Designing a minibinder against tRNA-2-methylthio-N(6)-dimethylallyladenosine synthase

A phenylalanine on a loop just beyond a helix is the landmark of this site on tRNA-2-methylthio-N(6)-dimethylallyladenosine synthase, from an Actinomycetes bacterium. A strand and a run of loop residues complete much of the surface. All structures here are models, and all outcomes are predictions drawn from them rather than measurements.

Target sequence: MRSAIPHAAITTDIIVGFPGEREEDFRATLDVMAAARFTAAYTFQYSKRPGTPAATMENQVDPEVIGRRYTELHQFQERISREENQKLVGREVEVLISDHVGRRDTERGRVAGRSEDYRLVHLNFERDHRPMPGDLVRTVVTEAAPHHVIAAGLPISIESTPGSAAAVERAQAISLGMPTFRIADAHV

Starting binder, 66 residues: GRKIYMKIRIEFKGKLPFLFDLDGDNAVAQPFPVDDTDDKYLLELKEKVEKIKNVKDAIEFLKELN

A model of the two together, with the target as the first chain:
Amino acid sequence: MRSAIPHAAITTDIIVGFPGEREEDFRATLDVMAAARFTAAYTFQYSKRPGTPAATMENQVDPEVIGRRYTELHQFQERISREENQKLVGREVEVLISDHVGRRDTERGRVAGRSEDYRLVHLNFERDHRPMPGDLVRTVVTEAAPHHVIAAGLPISIESTPGSAAAVERAQAISLGMPTFRIADAHV
Amino acid sequence: GRKIYMKIRIEFKGKLPFLFDLDGDNAVAQPFPVDDTDDKYLLELKEKVEKIKNVKDAIEFLKELN
């Protein structure tokens, strides 16, 4: 909540099936995930590698059990992600437009970018006013998915910066993966 | 104890002020990049993270965070 670290992104790397893992340990991993409400979880299945210390440990986990736990954990995180993204529906977000989607997405009339808390946002625009990479777009989230949100309505505003200075700032922001702090006039 | 293996990252304002590991039943905070910040909220939060010793403490902290 919100009240402790507004706009924080909480992410994790998780190993499933490390030697000695019991069902109660796997359930505790899920408890941590439920408490943290991770924005993203990068999950790795333990795989026995001869010559490593872990390969000699007692209580190796059955590979079929590892696979089932991995699937359950993945589905659990997708529910968390969808639920947390659903909380944004109806809210205004500020999105730094990215060019990671390539030119084919231009033909589909879609653009994407990252919110302040690094959520992927797909957004709509008027045909003659396409947001460009590096622009800051204010819009309202209308739909949530586990890995992104959608703002299907037209943007509230699009803040573009003029000239070559804007191009340099957009390139630097995209390269660093961080939003720029450009709060100028609201655009009509 | 528990056999949990998670590395948890908390990012705030484009910085990574908190990184801690859950390794078995232990929770260990990693060095903070926020020592040079004037953000009183992040400094207070650093003190709370440094008190986390185990998975139970981590769960309680994460619940308060959310």
């Amino acid at each position: 909540m919100r009240s402790a670290i507004p706009h924080a992104a909480i992410t994790t790397d998780i190993i499933v099936g490390f030697p000695g893992e019991r069902e109660e340990d796997f359930r505790a991993t899920l408890d941590v995930m439920a408490a943290a409400r991770f924005t993203a979880a990068y999950t790795f299945q333990y795989s026995k590698r001869p010559g490593t210390p872990a390969a000699t440990m007692e209580n190796q986990v059955d590979p079929e059990v590892i696979g089932r736990r991995y699937t359950e954990l993945h589905q659990f995180q997708e529910r968390i992600s969808r639920e947390e993204n659903q909380k944004l529906v109806g809210r205004e977000v500020e999105v730094l437009i990215s060019d990671h989607v390539g030119r084919r997405d231009t033909e589909r009339g879609r653009v994407a970018g990252r919110s302040e808390d690094y959520r992927l946002v797909h957004l709509n625009f008027e045909r003659d006013h396409r947001p460009m990479p590096g622009d800051l777009v204010r819009t309202v989230v209308t739909e949530a998915a586990p890995h992104h949100v959608i703002a299907a309505g037209l943007p509230i505003s699009i803040e573009s910066t003029p000239g070559s200075a804007a191009a340099v700032e957009r390139a630097q922001a995209i390269s660093l993966g961080m939003p720029t702090f450009r709060i100028a006039d609201a655009h009509v | 104890g528990r056999k949990i293996y998670m590395k948890i990252r908390i990012e705030f304002k484009g910085k990574l002020p908190f990184l801690f590991d859950l390794d078995g039943d232990n929770a260990v905070a990693q060095p903070f990049p926020v020592d040079d910040t004037d953000d009183k909220y992040l400094l207070e939060l650093k003190e709370k993270v440094e008190k986390i010793k185990n998975v139970k403490d981590a769960i309680e902290f994460l619940k308060e965070l959310n």

The binder's first strand pairs with the target strand from Ala9 to Ile15, and its second helix lies against the target helix bearing Val32 and Ala36. Every substitution is in the binder. Each variant is built on and compared with the reference, the best design so far.

The first variant combines p.Arg9Tyr, p.Asp35Lys and p.Leu62Phe, and is favored by the calculation. On the binder's strand, Tyr9 trades a salt bridge with target Asp13 for a hydrogen bond and packing against target Thr12 and Asp13. On its second helix, Phe62 keeps target Ala35 and Ala36 and also reaches target Ile10. Binder loop position 35 makes no lasting contact before or after. Either ring may help by covering more surface. This variant becomes the reference.

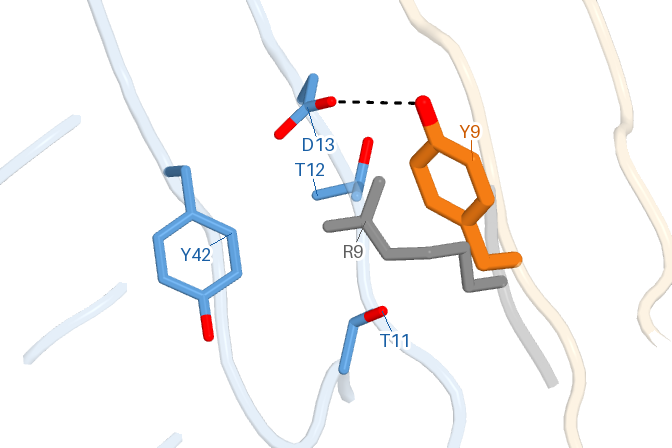
The p.Arg9Tyr site with target Thr11, Thr12 and Asp13, showing the old side chain in gray, the new in orange and target residues in blue. Here and below, any dashes link polar atoms that lie close in one sampled model; the text counts only contacts that most of the models share.

With p.Tyr41Leu, p.Phe62Tyr and p.Leu65Glu, the predicted effect is strongly negative. On the binder's first helix, position 41 loses its packing against target Ala4 and Ile5. Binder Tyr62 loses target Ala35, while Glu65, also on the second helix, puts a charge against target Ile5. Each could weaken a largely nonpolar interface.

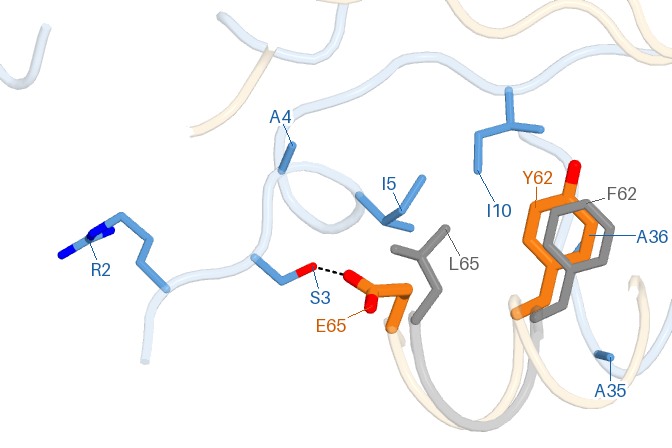
The p.Leu65Glu and p.Phe62Tyr sites with target Ile5, Ile10, Ala35 and Ala36.

The loop substitutions p.Lys3Asn and p.Asn66Arg make no appreciable difference in silico. Binder Asn3 gains hydrogen bonds to target Gly20 and Asp25. Binder Arg66 gives up hydrogen bonds to the backbone of target Ala35 and Ala36 and approaches the like charge of target Arg37. Gains and losses may cancel, and the reference stands.

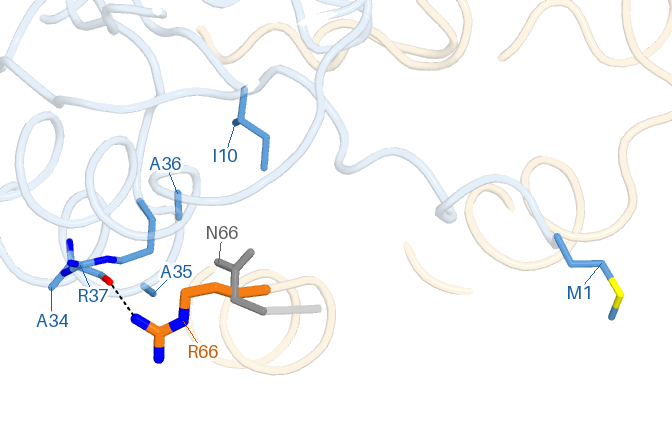
The p.Asn66Arg site with target Ala35, Ala36 and Arg37.

A variant carrying p.Tyr5Trp, p.Glu11Ile and p.Phe12Trp is expected to bind about as well as the reference, which stays. On the binder's strand, Trp5 adds target Asp13 and Ile14 to its packing partners, while Ile11 exchanges a hydrogen bond to target Tyr118 for packing on target Ala9. Binder Trp12, in the following loop, keeps target Ile5 and Ala8. The larger rings apparently fit without net benefit.

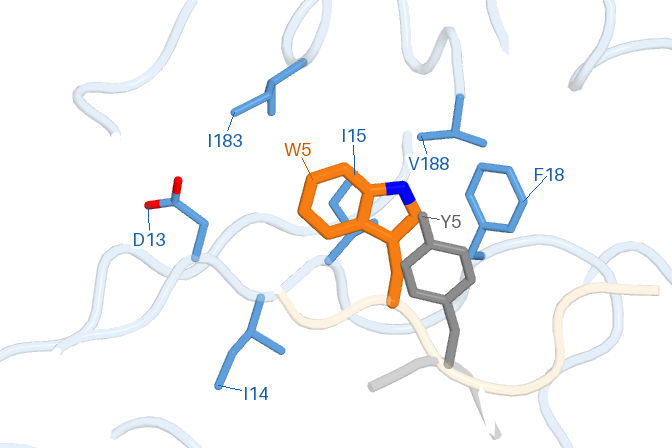
The p.Tyr5Trp site with target Asp13, Ile14, Ile15 and Phe18.

Together, p.Met6Leu, p.Ile8Leu and p.Leu65Glu underperform badly in silico. Met6, on the binder's strand, touches target Ile14, Thr29, Val32 and Phe38, whereas the shorter, branched leucine loses Thr29 and Phe38. Binder Leu8 still meets target Phe38, and Glu65 moves from target Ile5 to Met1. Poorer nonpolar packing is a plausible cause.

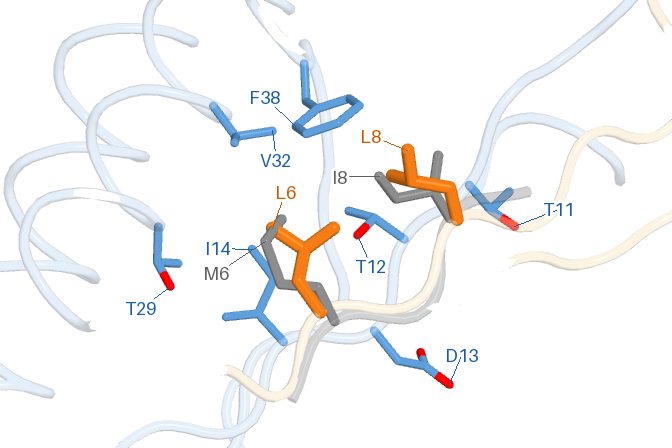
The p.Met6Leu and p.Ile8Leu sites with target Ile14, Thr29, Val32 and Phe38.

The pair p.Met6Lys and p.Phe12Ser is heavily disfavored by the calculation. Binder Lys6 hydrogen-bonds to target Thr29 but abandons Val32 and Phe38, binder Ser12 loses target Ile5, and the binder shifts. Lysine is long and flexible like methionine, but its charged tip probably suits this hydrophobic patch poorly.

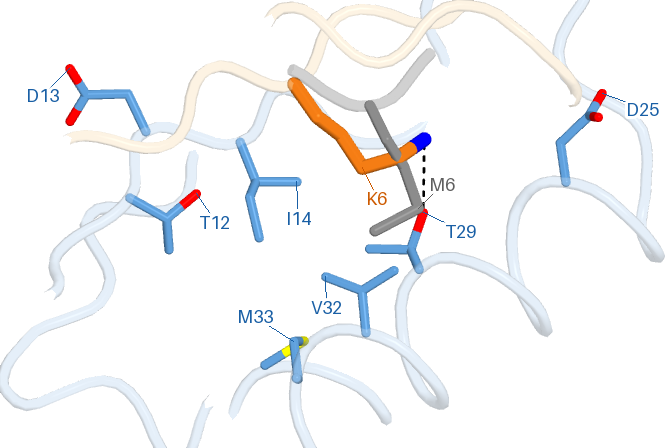
The p.Met6Lys site with target Ile14, Thr29 and Val32.

For p.Tyr5Glu with p.Glu11Asn, the predicted effect is negative. Both binder positions keep their backbone pairing, but Glu5 no longer packs on target Ile15 and Asn11 lacks the hydrogen bond to target Tyr118. Since that bond was also lost in the neutral variant with Ile11, removal of the ring is the likelier cause.

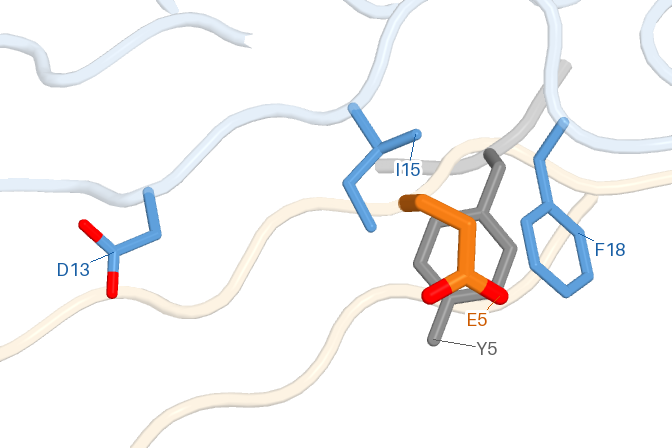
The p.Tyr5Glu site with target Asp13, Ile15 and Phe18.

Introducing p.Arg2Tyr and p.Pro31Ser gives a design that outperforms the reference in silico. In the binder's opening loop, Arg2 lies against target Phe18, whereas Tyr2 rests on target Ala28, whose small side chain leaves room for a ring. Position 31, on the binder's third strand, has no stable target contact either way, though it could act through the fold. Both substitutions are carried forward.

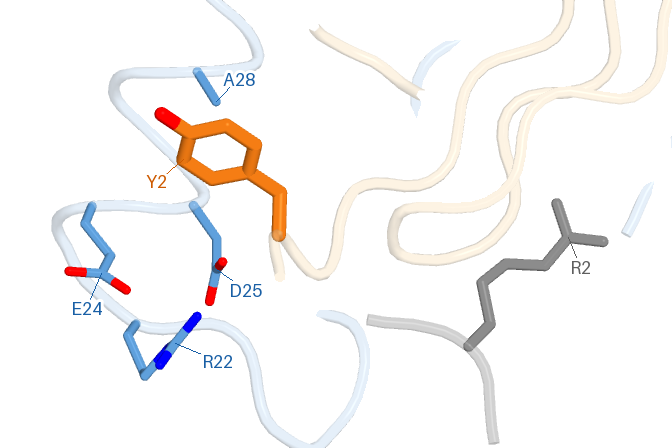
The p.Arg2Tyr site with target Arg22, Glu24, Asp25 and Ala28, the old binder superposed on the new pose.

The variant with p.Leu22Trp and p.Asn66Phe is expected to be a much weaker binder. On the binder's second strand, Trp22 leaves target Val32 for Asp25, Ala28 and Thr29. Binder Phe66 cannot supply asparagine's hydrogen bonds to target Arg2, Ala35 and Ala36. The pose moves, and binder Tyr2 loses target Ala28. Because Arg66 shed the bonds to the alanines without net harm, crowding by the new rings may matter more.

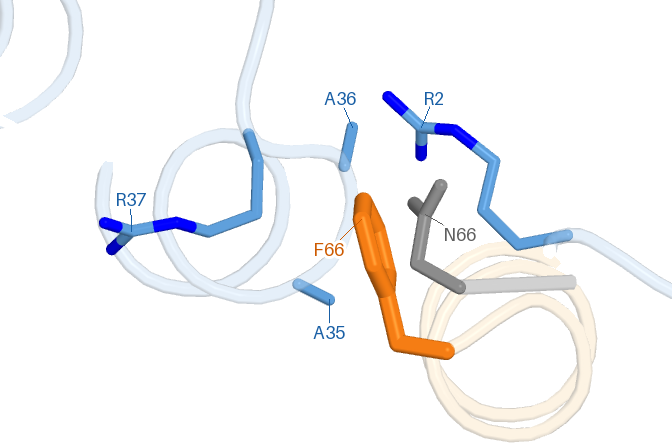
The p.Asn66Phe site with target Arg2, Ala35, Ala36 and Arg37.

The calculation favors p.Phe12Tyr with p.Ile59His. Binder Tyr12 touches target Ile5 as well as Ala8, and His59, on the second helix, retains isoleucine's partners, target Asp31 and Val32. Histidine may suit this half-polar spot, and binder Tyr2 also gains target Glu24, but these modest changes do not single out a cause. The pair joins the reference.

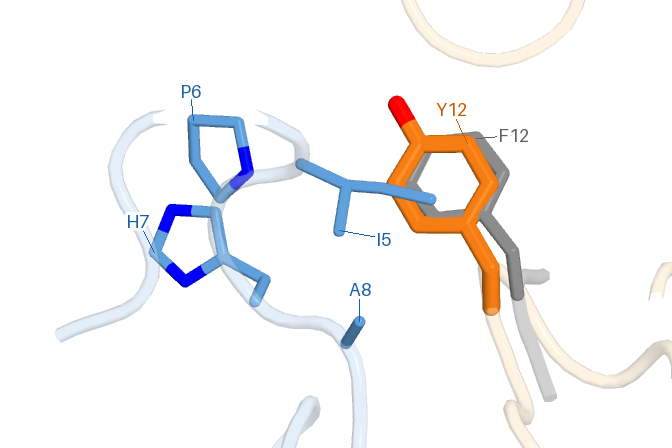
The p.Phe12Tyr site with target Ile5, Pro6, His7 and Ala8.

Combining p.Ile8Lys and p.Glu64Leu has a large negative predicted effect. The model cannot place this binder reliably, so its contacts are unknown. In the reference, binder Ile8 packs against target Phe38, while Glu64, on the second helix, only grazes target Ala4. A charge replacing that nonpolar contact is the more likely liability.

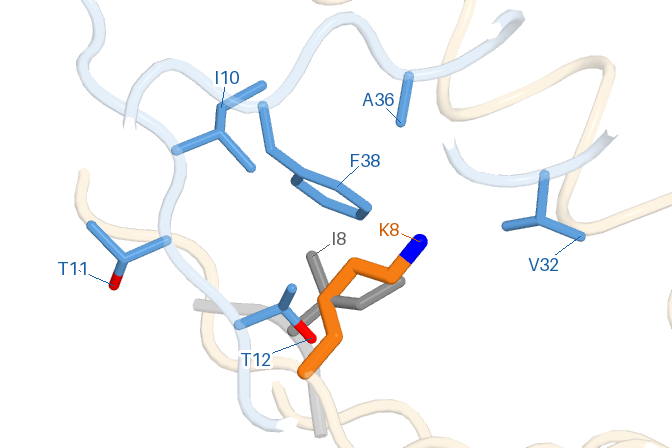
The p.Ile8Lys site with target Ile10, Val32, Ala36 and Phe38.

A variant bearing p.Lys3Gly and p.Phe62Tyr is strongly disfavored by the calculation. Binder Gly3 loses the backbone hydrogen bond to target Asp25, and neighboring Tyr2 loses target Glu24 and Ala28, perhaps because glycine loosens the loop. Binder Tyr62 no longer reaches target Ile10. Both variants with Tyr62 fare poorly, suggesting that a hydroxyl fits badly here.

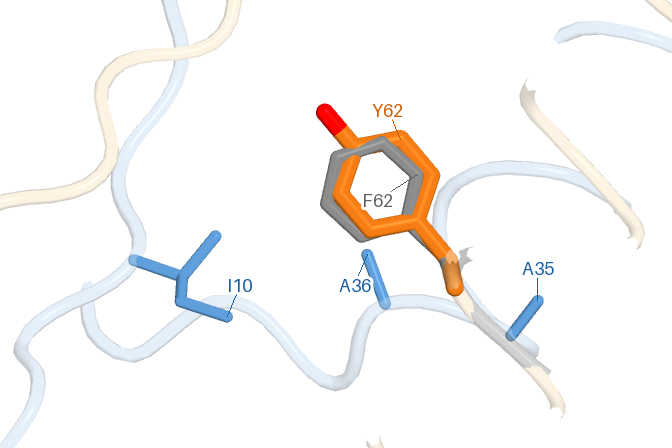
The p.Phe62Tyr site with target Ile10, Ala35 and Ala36.

With p.Ile8Leu and p.Leu42His, the design underperforms by a wide margin in silico. Binder Leu8 still packs on target Phe38, and His42, on the first helix, loses only a glancing contact with target Ile5. The contacts do not explain so large a drop. Isoleucine's branching may suit the strand better, or histidine may disturb the binder's fold.

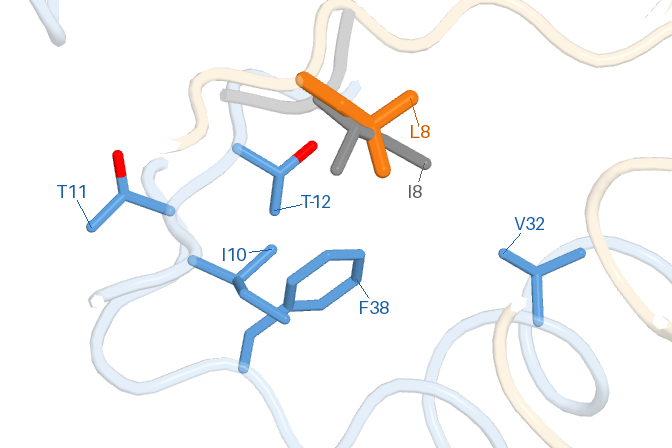
The p.Ile8Leu site with target Ile10, Val32 and Phe38.

The predicted effect of p.Ile8Val with p.Phe62Gln is sharply negative. Binder Val8 keeps target Phe38, while Gln62 loses target Ala35 and brings a polar amide against target Ile10 and Phe38. The pose shifts, and binder Tyr12 and Leu45 lose target Ile5. Valine shares isoleucine's branching but is smaller, so underfilling and added polarity may both contribute.

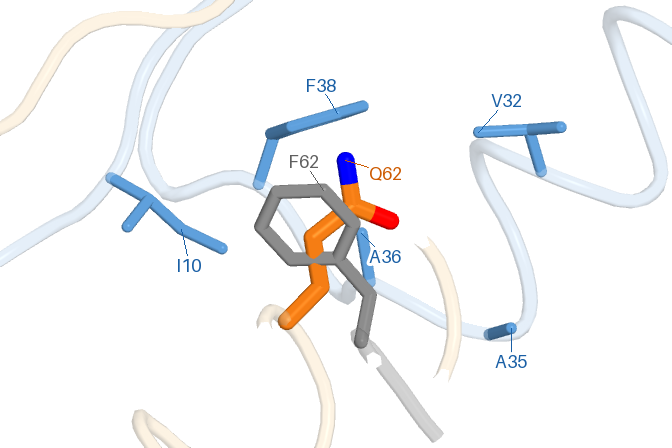
The p.Phe62Gln site with target Ile10, Ala35, Ala36 and Phe38.

Pairing p.Tyr41Leu with p.Leu65Tyr yields a design expected to be a weaker binder. Binder Leu41 only brushes target Ala4 and Ile5, where tyrosine packs across Ala4, Ile5 and Pro6. Binder Tyr65 loses both the backbone hydrogen bond to target Ala4 and the packing on target Ala4, Ile5 and Ile10. The hold on this target loop appears to loosen from both sides.

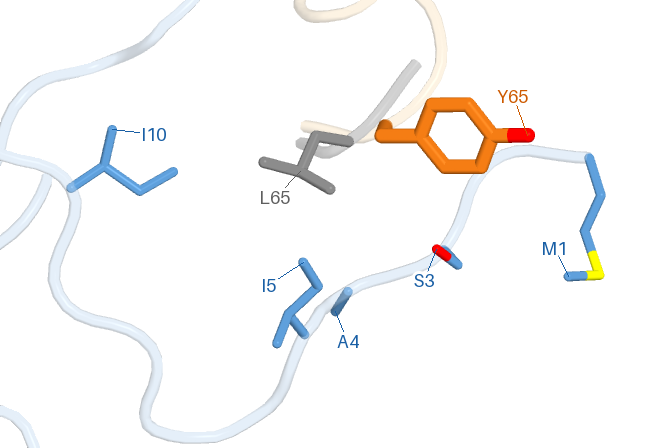
The p.Leu65Tyr site with target Ser3, Ala4, Ile5 and Ile10.

The substitutions p.Tyr9Phe and p.Ile10Leu leave the prediction essentially unchanged. Binder Phe9 keeps its backbone pairing with target Thr11 but loses the hydrogen bond to target Asp13 and packing on target Thr12, Met178 and Arg182. Binder Leu10 still meets target Ile10. Tyrosine's extra contacts seem dispensable, or are offset by small gains elsewhere. The reference is retained.

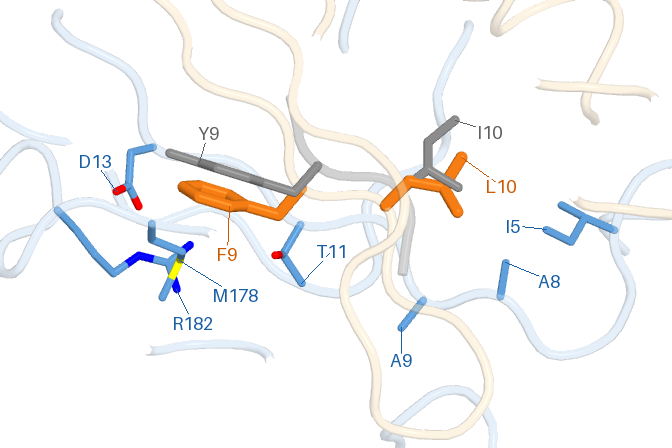
The p.Tyr9Phe and p.Ile10Leu sites with target Thr11, Asp13, Met178 and Arg182.

The best design carries p.Arg2Tyr, p.Arg9Tyr, p.Phe12Tyr, p.Pro31Ser, p.Asp35Lys, p.Ile59His and p.Leu62Phe. Its modeled interface is confident, and it is expected to be a much stronger binder than the starting design.

Final binder: GYKIYMKIYIEYKGKLPFLFDLDGDNAVAQSFPVKDTDDKYLLELKEKVEKIKNVKDAHEFFKELN

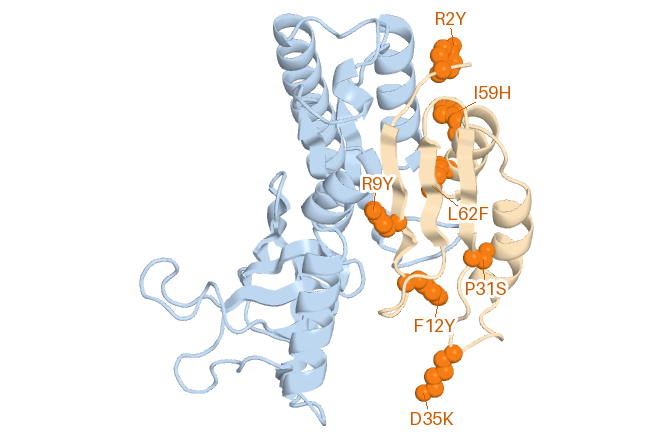
The whole final complex, with the target in pale blue, the binder in pale orange and side chains that differ from the start as orange spheres.

Since substitutions were always tested in groups, preferences at single positions remain inferences. The predictions favor a binder strand paired with target Ala9 to Ile15, presenting Met6 and Ile8 to the hydrophobic patch around target Phe38, with binder Phe62 covering target Ile10, Ala35 and Ala36. They favor binder Tyr41 and Leu65 against the target's Ala4 and Ile5, aromatic rings at binder positions 2, 5, 9 and 12, and histidine at 59 beside target Asp31 and Val32. They disfavor variants with charge at binder positions 5, 6, 8 or 65, a polar group at 62, glycine at 3, or new rings at 22 and 66 together. Even conservative replacements of binder Met6 and Ile8 appear only in disfavored variants, so this target seems to want the right shape as well as nonpolar character.